Scientist: The target is an XRE family transcriptional regulator from Clostridia, possibly a single domain of it.

Target sequence: MKREKLITLRKKSNLTQVQVADMVAINRSHYGFIENGERNPSFEVAHKISDAFGVTIEEAFPEEIFFGNRCYIKKQESA

Starting nanobody, numbered sequentially: DVQLQASGGGSVQAGGSLRLSCVASQNLSSIYQLGWYRQVPGSQRERVALILGPAIKYAGSVEGRFTISRDNAKNSIYLQMNNLKPEDSAVYYCRALRGPSYWGQGTQVTVSS

Structure prediction before any mutation:
Amino acid sequence: MKREKLITLRKKSNLTQVQVADMVAINRSHYGFIENGERNPSFEVAHKISDAFGVTIEEAFPEEIFFGNRCYIKKQESA
Amino acid sequence: DVQLQASGGGSVQAGGSLRLSCVASQNLSSIYQLGWYRQVPGSQRERVALILGPAIKYAGSVEGRFTISRDNAKNSIYLQMNNLKPEDSAVYYCRALRGPSYWGQGTQVTVSS
């Protein structure tokens, strides 16, 4: 479902999805799909988003495991 | 592209203060993340202070001693460093994040006990 941690990080910083997408040089729809849980980020994109929020990748993506450049969801963290 | 010029480093005794400056080649008002990082030889560059939109964040080791600020009229960001400790010795880099990262050339801070 939605990535609530990303929503919280973004809103605490008073940023729009467009502004975050601009910071990390991805399309706004791409960021939107990631935040809404409709798309999993690559490791590279996840790292850029985490860096943009000034947090670790584990903090920004607590329900995810990255193997190579692929994203997998922890079974118990599907919510 | 953003070019950044860092200055203000130097040598100081423990307990002293320094103010770092970083001047940008273009207007900073459209850049949502600005920061100061530091690096000791042989280690990875570490985040010291960050401006993210209206929010400001600090590494725990410098909180209460360092203050980051920006002056959009001068296209500059600053790092006020008070109560300096020997472990604060490093090369300090300013950074602007706008798609790619843009980095200043670094300024050396040396704190002797």
């Amino acid at each position: 479902m939605k990535r609530e941690k990303l929503i919280t990080l973004r809103k605490k910083s008073n940023l729009t999805q467009v502004q975050v997408a601009d910071m990390v040089a991805i399309n706004r729809s791409h960021y939107g799909f990631i935040e809404n849980g409709e798309r999993n980020p690559s490791f590279e994109v996840a790292h850029k988003i985490s860096d943009a929020f000034g947090v670790t990748i584990e903090e920004a993506f607590p329900e995810e495991i990255f193997f190579g450049n692929r994203c997998y969801i922890k079974k118990q963290e599907s919510a | 592209d953003v070019q950044l010029q860092a200055s203000g480093g130097g040598s100081v005794q423990a307990g002293g203060s320094l103010r770092l400056s970083c001047v940008a080649s273009q207007n900073l008002s459209s850049i949502y993340q600005l920061g100061w990082y530091r690096q000791v030889p042989g280690s990875q560059r570490e985040r010291v202070a960050l401006i993210l939109g209206p929010a400001i964040k600090y590494a725990g080791s410098v909180e209460g001693r360092f203050t980051i600020s920006r002056d959009n009229a001068k296209n500059s960001i600053y790092l006020q460093m008070n109560n300096l400790k020997p472990e604060d010795s490093a090369v300090y880099y300013c950074r602007a994040l706008r798609g790619p990262s843009y980095w200043g050339q670094g300024t050396q801070v040396t704190v002797s006990s």

Colleague: All the structures and binding changes here are computed predictions, not experimental observations.

Scientist: Does the nanobody mutant with p.Gly53Asn and p.Ala55Val tend to improve or spoil binding?

Colleague: It is predicted to do neither, so the start remains the running best. In CDR2, Asn53 only grazes target Ser13, as glycine does, while Val55 just reaches target Lys12 and Ser13. Nearby, binder Leu52 loses contact with target Leu15 and Met23, and binder Pro54 with target Asn14.

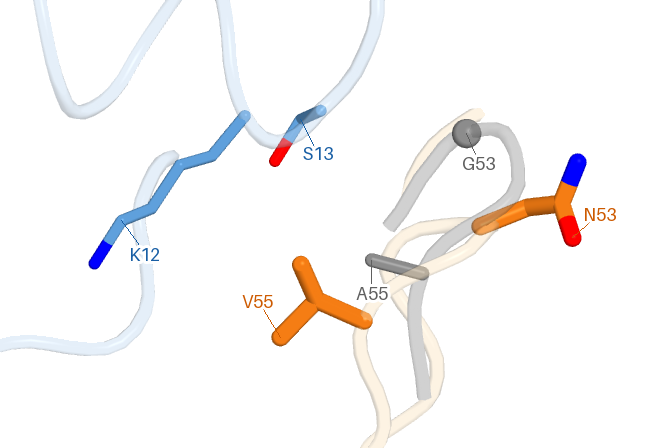
Mutations p.Gly53Asn and p.Ala55Val beside target Lys12 and Ser13, with old side chains gray, new ones orange and target residues blue. Throughout, dashed lines are the polar contacts of just the one model drawn; a bond that most other predictions lack is treated as absent in the text.

Scientist: After p.Leu52Asn and p.Pro54His, does the binder attach better?

Colleague: No, it is predicted to attach less well. In the running best, CDR2's Leu52 nestles among target Ser13, Leu15, Met23 and Phe53, and its Pro54 rests on target Ser13 and Asn14. The mutant has no reliable pose, but polar asparagine probably suits the leucine's largely greasy surroundings poorly.

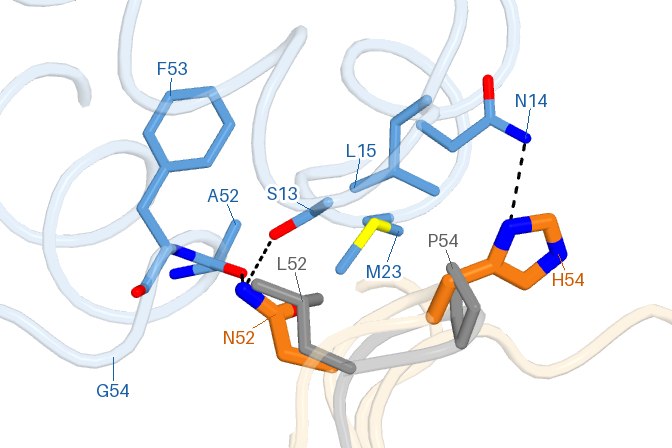
Mutations p.Leu52Asn and p.Pro54His near target Ser13, Asn14, Leu15, Met23 and Phe53.

Scientist: Should I worry that p.Leu52Phe with p.Gly99Pro might wreck binding?

Colleague: Yes, binding is predicted to worsen greatly, and the binder's placement is uncertain. Gly99 in CDR3 normally makes a backbone hydrogen bond with target Met23. Proline restricts the backbone and lacks an amide hydrogen, so it may disrupt that pairing, while phenylalanine may crowd the leucine's site.

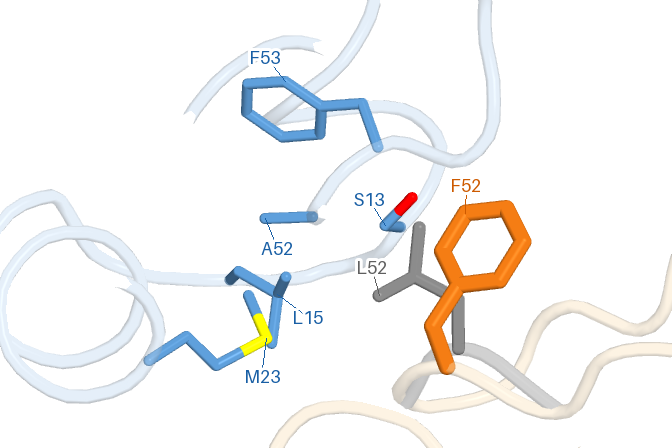
Mutation p.Leu52Phe, overlaid on the earlier pose, near target Leu15, Met23 and Phe53.

Scientist: Do p.Tyr32Phe and p.Gln33Met tend to help or harm binding?

Colleague: They harm predicted binding severely, leaving no dependable pose. In CDR1, Tyr32 lies against target Leu15, Gln19 and Met23 and hydrogen-bonds to that glutamine. Binder Gln33 bonds to the backbone of target Asp51 and Ala52. The replacements keep similar bulk but remove the polar groups, which may explain the loss.

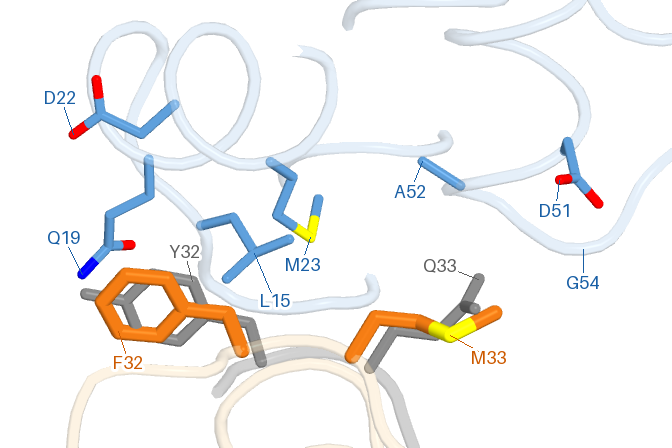
Mutations p.Tyr32Phe and p.Gln33Met near target Gln19, Met23, Asp51 and Ala52.

Scientist: With p.Tyr32Trp and p.Leu52Pro, does the binder hold on better?

Colleague: No, it is expected to hold on far less well, and its new contacts are uncertain. Tryptophan probably cannot reproduce tyrosine's bond to target Gln19. Proline may distort CDR2, and lacks leucine's reach toward the target's hydrophobic side chains.

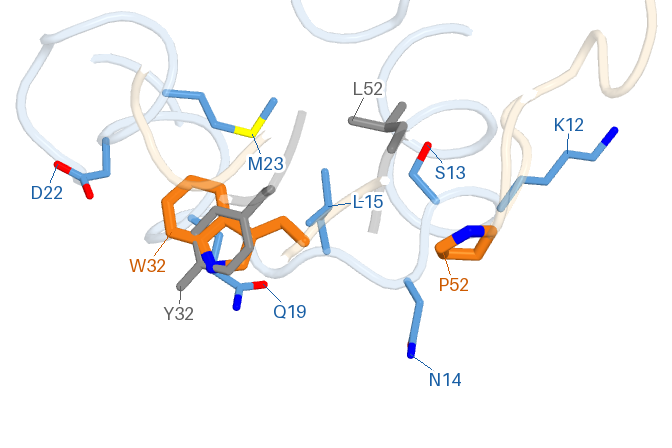
Mutations p.Tyr32Trp and p.Leu52Pro near target Ser13, Leu15, Gln19 and Met23.

Scientist: Should I be concerned about p.Leu50Val with p.Gly99Ile?

Colleague: Yes, predicted binding falls sharply, with no trustworthy pose. Leu50 in CDR2 only brushes target Gly54, so it has little direct contact to lose. Isoleucine branches close to the backbone and might strain CDR3 where it bonds to target Met23, but either mutation could be responsible.

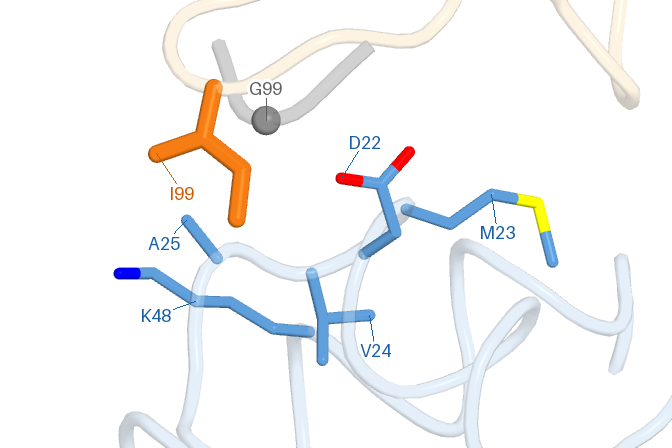
Mutation p.Gly99Ile, overlaid on the earlier pose, near target Asp22, Met23 and Val24.

Scientist: Do p.Leu97Phe and p.Gly99Tyr improve or spoil binding?

Colleague: They are predicted to weaken it. In CDR3, Leu97 touches target Ala52, and phenylalanine extends that to target Met23 and Asp51. Binder Tyr99 keeps the backbone bond and reaches target Val24 and Lys48, while binder Arg98 gains a salt bridge to target Asp22. However, binder Leu52 loses target Leu15 and Met23, so the gains may come at the cost of more useful packing.

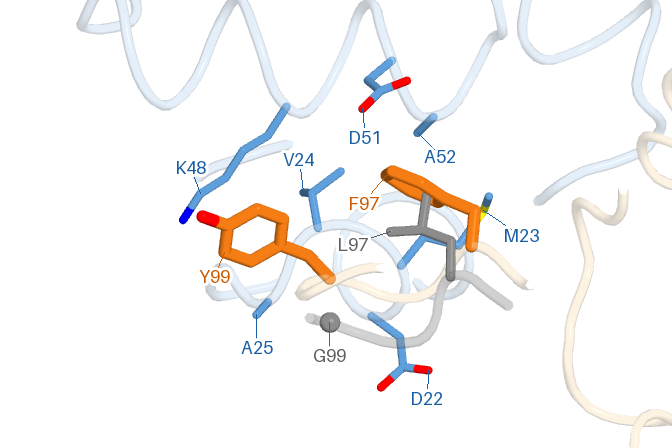
Mutations p.Leu97Phe and p.Gly99Tyr near target Met23, Val24, Lys48, Asp51 and Ala52.

Scientist: After p.Pro54Thr and p.Lys57Asp, does the binder attach better?

Colleague: Yes, it is predicted to attach better, and this becomes the running best. Binder Thr54 keeps proline's contact with target Asn14 and hydrogen-bonds to the backbone of target Ser13 through both backbone and side chain. Binder Ala55 also settles against that serine. These gains may outweigh the losses: binder Asp57 drops lysine's bond to the backbone of target Phe53, and binder Tyr32 its bond to target Gln19.

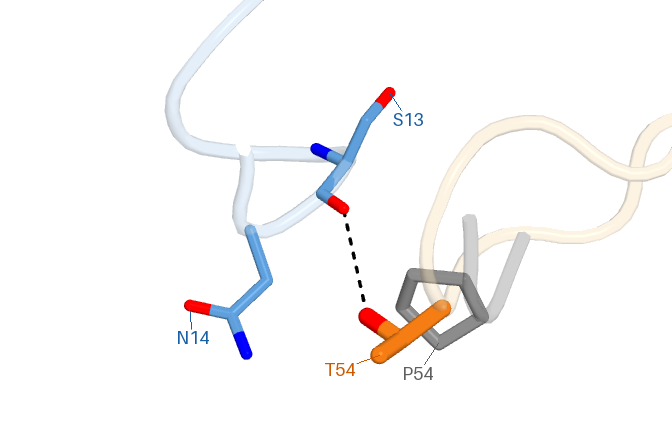
Mutation p.Pro54Thr beside target Ser13 and Asn14.

Scientist: Should I worry about adding p.Tyr32Ser and p.Leu97Ile?

Colleague: Yes, computed binding is far worse, with no settled placement. In the running best, Tyr32 covers target Leu15 and Gln19, and binder Leu97 meets target Met23 and Ala52. Serine removes the broad ring, and isoleucine's different branching may fit less snugly.

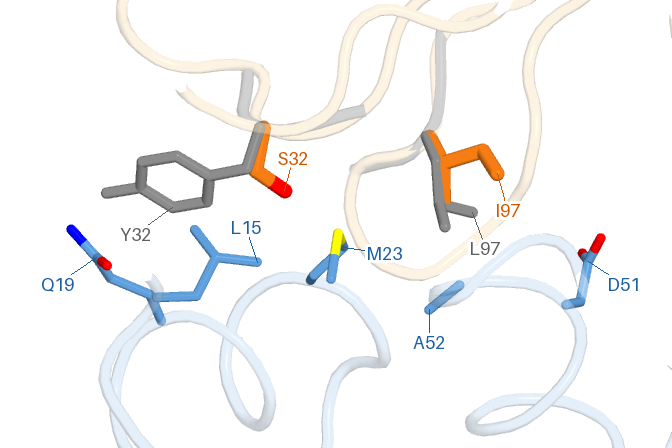
Mutations p.Tyr32Ser and p.Leu97Ile, overlaid on the earlier pose, near target Leu15, Gln19, Met23 and Ala52.

Scientist: Does p.Tyr32Ser with p.Ala55Gly tend to help or hurt?

Colleague: It hurts predicted binding. Binder Ser32 touches target Met23 instead of Leu15 and Gln19, and binder Gly55 gives up alanine's contact with target Ser13. Both side chains shrink, which plausibly leaves the surface less well covered.

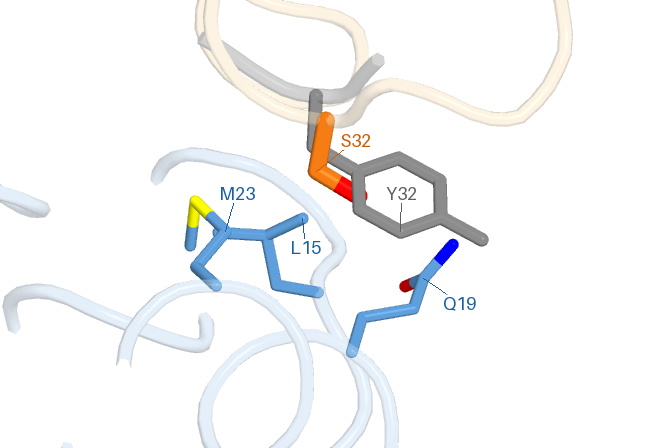
Mutation p.Tyr32Ser near target Leu15, Gln19 and Met23.

Scientist: Is attachment better with p.Tyr32Ser and p.Leu97Phe?

Colleague: No, modelled attachment is much weaker, and no clear pose emerges. A new ring in CDR3 apparently cannot stand in for the CDR1 ring that lies over target Leu15 and Gln19.

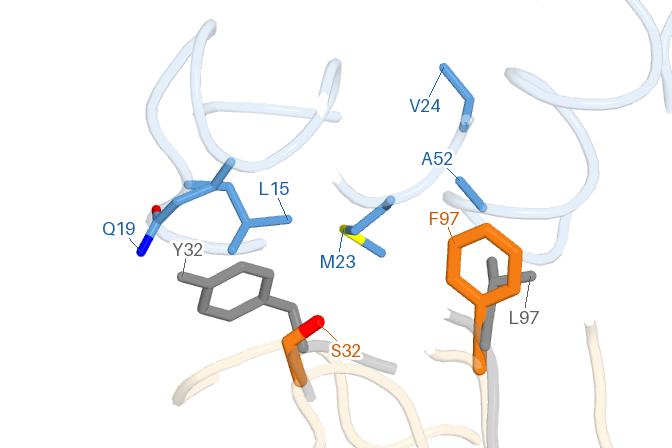
Mutations p.Tyr32Ser and p.Leu97Phe near target Leu15, Gln19, Met23 and Ala52.

Scientist: Might p.Gln33Phe and p.Ala55Leu wreck binding?

Colleague: No, they seem to leave predicted binding alone, and the running best stays. Binder Phe33 trades glutamine's bonds to the backbone of target Asp51 and Ala52 for packing against that alanine, perhaps an even exchange. Binder Leu55 maintains the contact with target Ser13.

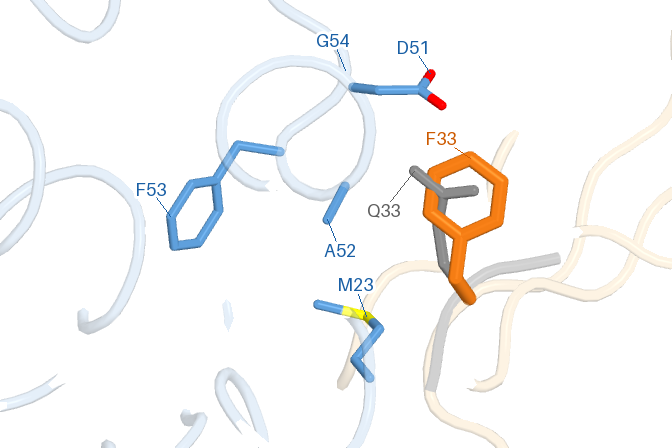
Mutation p.Gln33Phe near target Asp51, Ala52 and Phe53.

Scientist: Do p.Arg95Ile and p.Leu97Gln tend to improve or spoil binding?

Colleague: They are predicted to spoil it badly, leaving the pose in doubt. Arg95 in CDR3 forms a salt bridge with target Asp51, which uncharged isoleucine cannot do. Glutamine also brings a polar group to where leucine meets target Met23 and Ala52. Both changes could contribute.

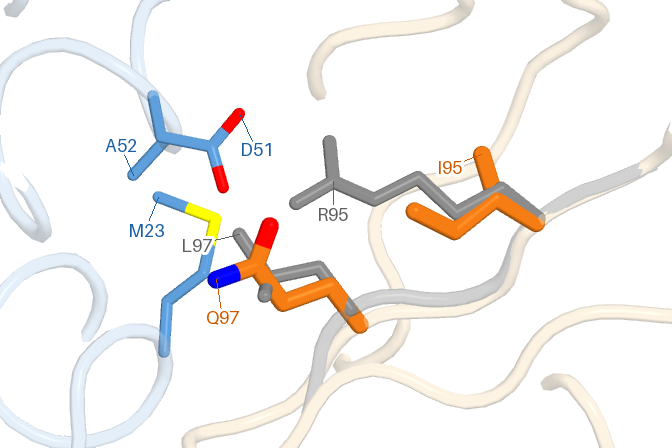
Mutations p.Arg95Ile and p.Leu97Gln, overlaid on the earlier pose, near target Met23, Asp51 and Ala52.

Scientist: After p.Tyr32Ser and p.Arg95Gly, does the binder grip better?

Colleague: No, its predicted grip is far weaker, and it cannot be placed reliably. Losing both the ring over target Leu15 and the charge facing target Asp51 probably removes support from separate parts of the interface.

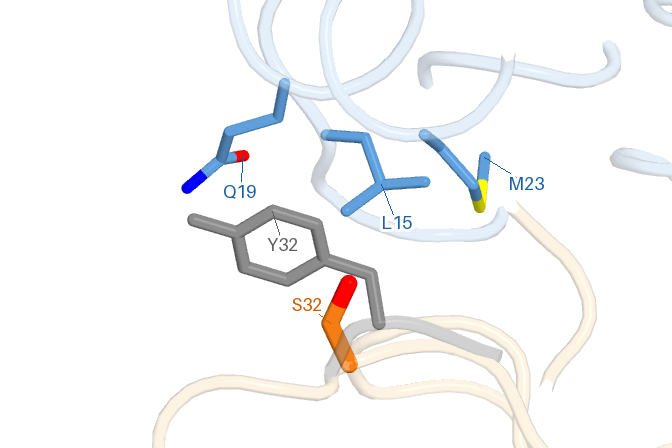
Mutation p.Tyr32Ser, overlaid on the earlier pose, near target Leu15, Gln19 and Met23.

Scientist: Should p.Gly53His with p.Arg95Trp worry me?

Colleague: Yes, binding is expected to worsen greatly, with no convincing pose. Tryptophan is large but cannot replace arginine's charge pairing with target Asp51. Histidine may also crowd the spot where binder Gly53 skims target Ser13 and Leu15.

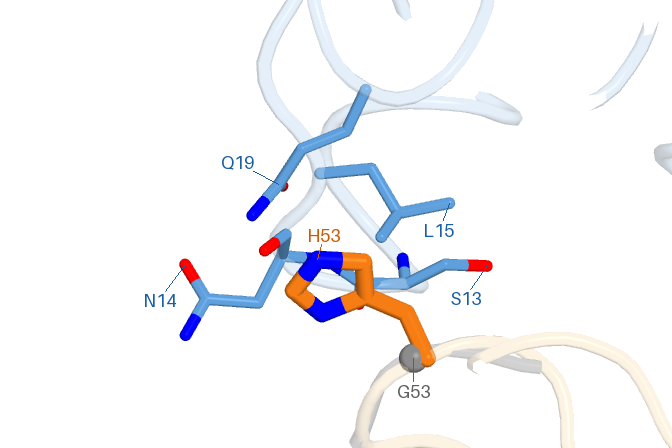
Mutation p.Gly53His, overlaid on the earlier pose, near target Ser13, Asn14 and Leu15.

Scientist: Do p.Tyr32Thr and p.Thr54Asn strengthen or weaken binding?

Colleague: They weaken predicted binding greatly, and the new contacts are unresolved. Threonine is probably too short to cover target Leu15 and Gln19 as tyrosine does. Asparagine holds its polar group farther out than binder Thr54, so it may miss the backbone of target Ser13.

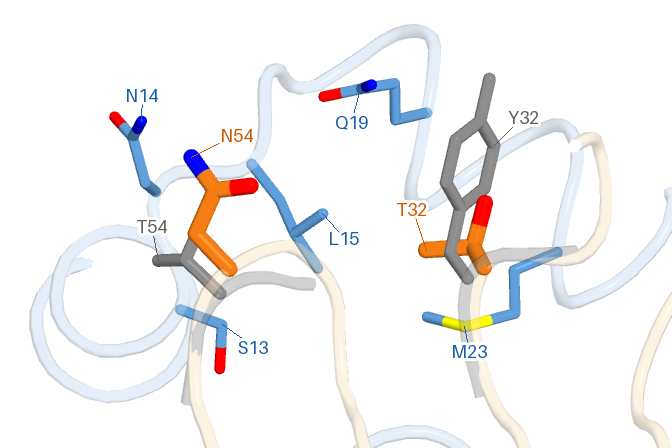
Mutations p.Tyr32Thr and p.Thr54Asn near target Ser13, Asn14, Leu15 and Gln19.

Scientist: With p.Gly53Asn and p.Asp57Lys, does the binder attach better?

Colleague: Yes, modelled attachment improves, making this the running best. Where glycine hardly makes contact, binder Asn53 bonds to the backbone of target Ser13 and Asn14 and rests against target Ser13 and Leu15. The restored binder Lys57 bonds to the backbone of target Phe53 and Gly54. Binder Tyr32 regains its bond to target Gln19, although binder Leu52 loses target Met23 and binder Thr54 loses its backbone-to-backbone bond. Asn53 does little in the earlier mutant containing Pro54, so its usefulness may depend on the neighboring threonine.

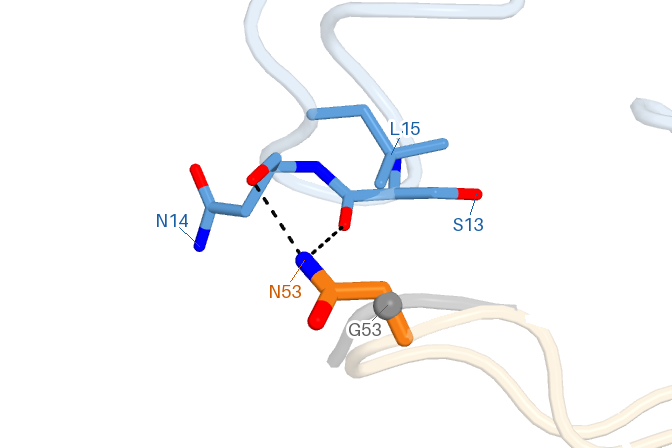
Mutation p.Gly53Asn beside target Ser13, Asn14 and Leu15.

Scientist: Should I worry that p.Ala55Val and p.Pro100Ser might wreck binding?

Colleague: No, they are predicted to enhance it, and both are kept. Binder Val55 rests on target Ser13, as alanine does, and CDR3 position 100 has no lasting target contact before or after. The contacts do not explain the gain.

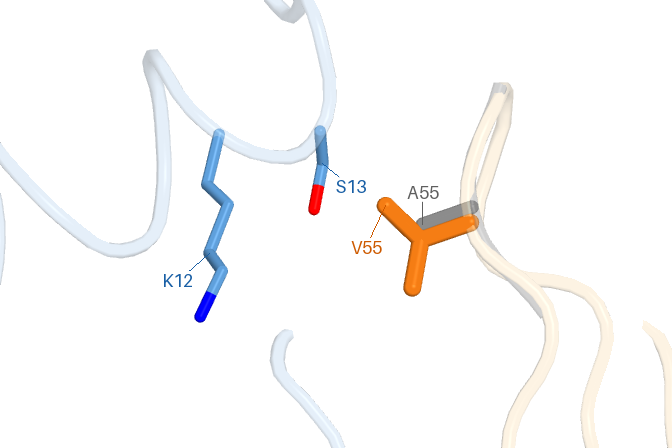
Mutation p.Ala55Val beside target Lys12 and Ser13.

Scientist: Which design is best overall?

Colleague: That last mutant, which differs from the start by p.Gly53Asn, p.Pro54Thr, p.Ala55Val and p.Pro100Ser. Its predicted binding is far better than the start's, and its interface is modelled with confidence.

Final sequence: DVQLQASGGGSVQAGGSLRLSCVASQNLSSIYQLGWYRQVPGSQRERVALILNTVIKYAGSVEGRFTISRDNAKNSIYLQMNNLKPEDSAVYYCRALRGSSYWGQGTQVTVSS

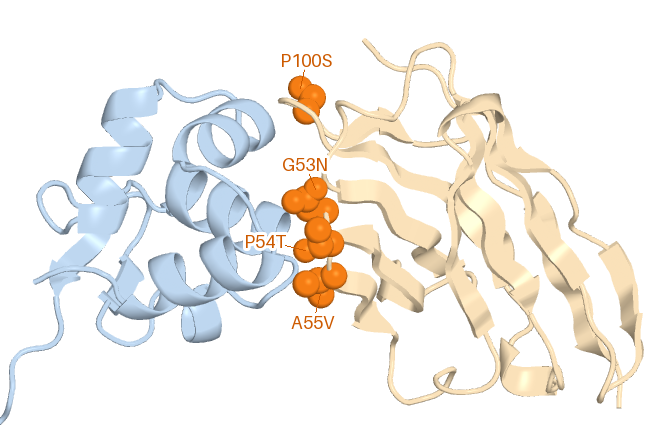
The whole final complex, with the target pale blue, the binder pale orange and side chains that differ from the start as orange spheres.

Scientist: What does this target want from a binder?

Colleague: The predictions favor hydrogen bonds to exposed target backbone around a hydrophobic contact. Binder Leu52 supplies that contact against target Leu15 and Phe53. Beside it, the binder's compact, polar Asn53 and Thr54 engage the backbone around target Ser13 and Asn14, with binder Val55 packing alongside. The long side chains of binder Lys57 and framework Arg47 reach the backbone of target Phe53 and Gly54, respectively.

In the other binder loops, they favor Tyr32, with its ring on target Leu15 and Met23 and a hydrogen bond to target Gln19, and positively charged Arg95 opposite target Asp51. They also favor aliphatic Leu97 on target Ala52 and a small Gly99 against the backbone of target Met23. Binder position 33 seems to accept either hydrogen bonding or aromatic packing.

They disfavor replacing binder Tyr32 or Leu52, removing the charge at 95, and reshaping 97 or 99, even when that adds contacts. Since every mutant changes a pair of residues, these preferences for individual positions remain inferences.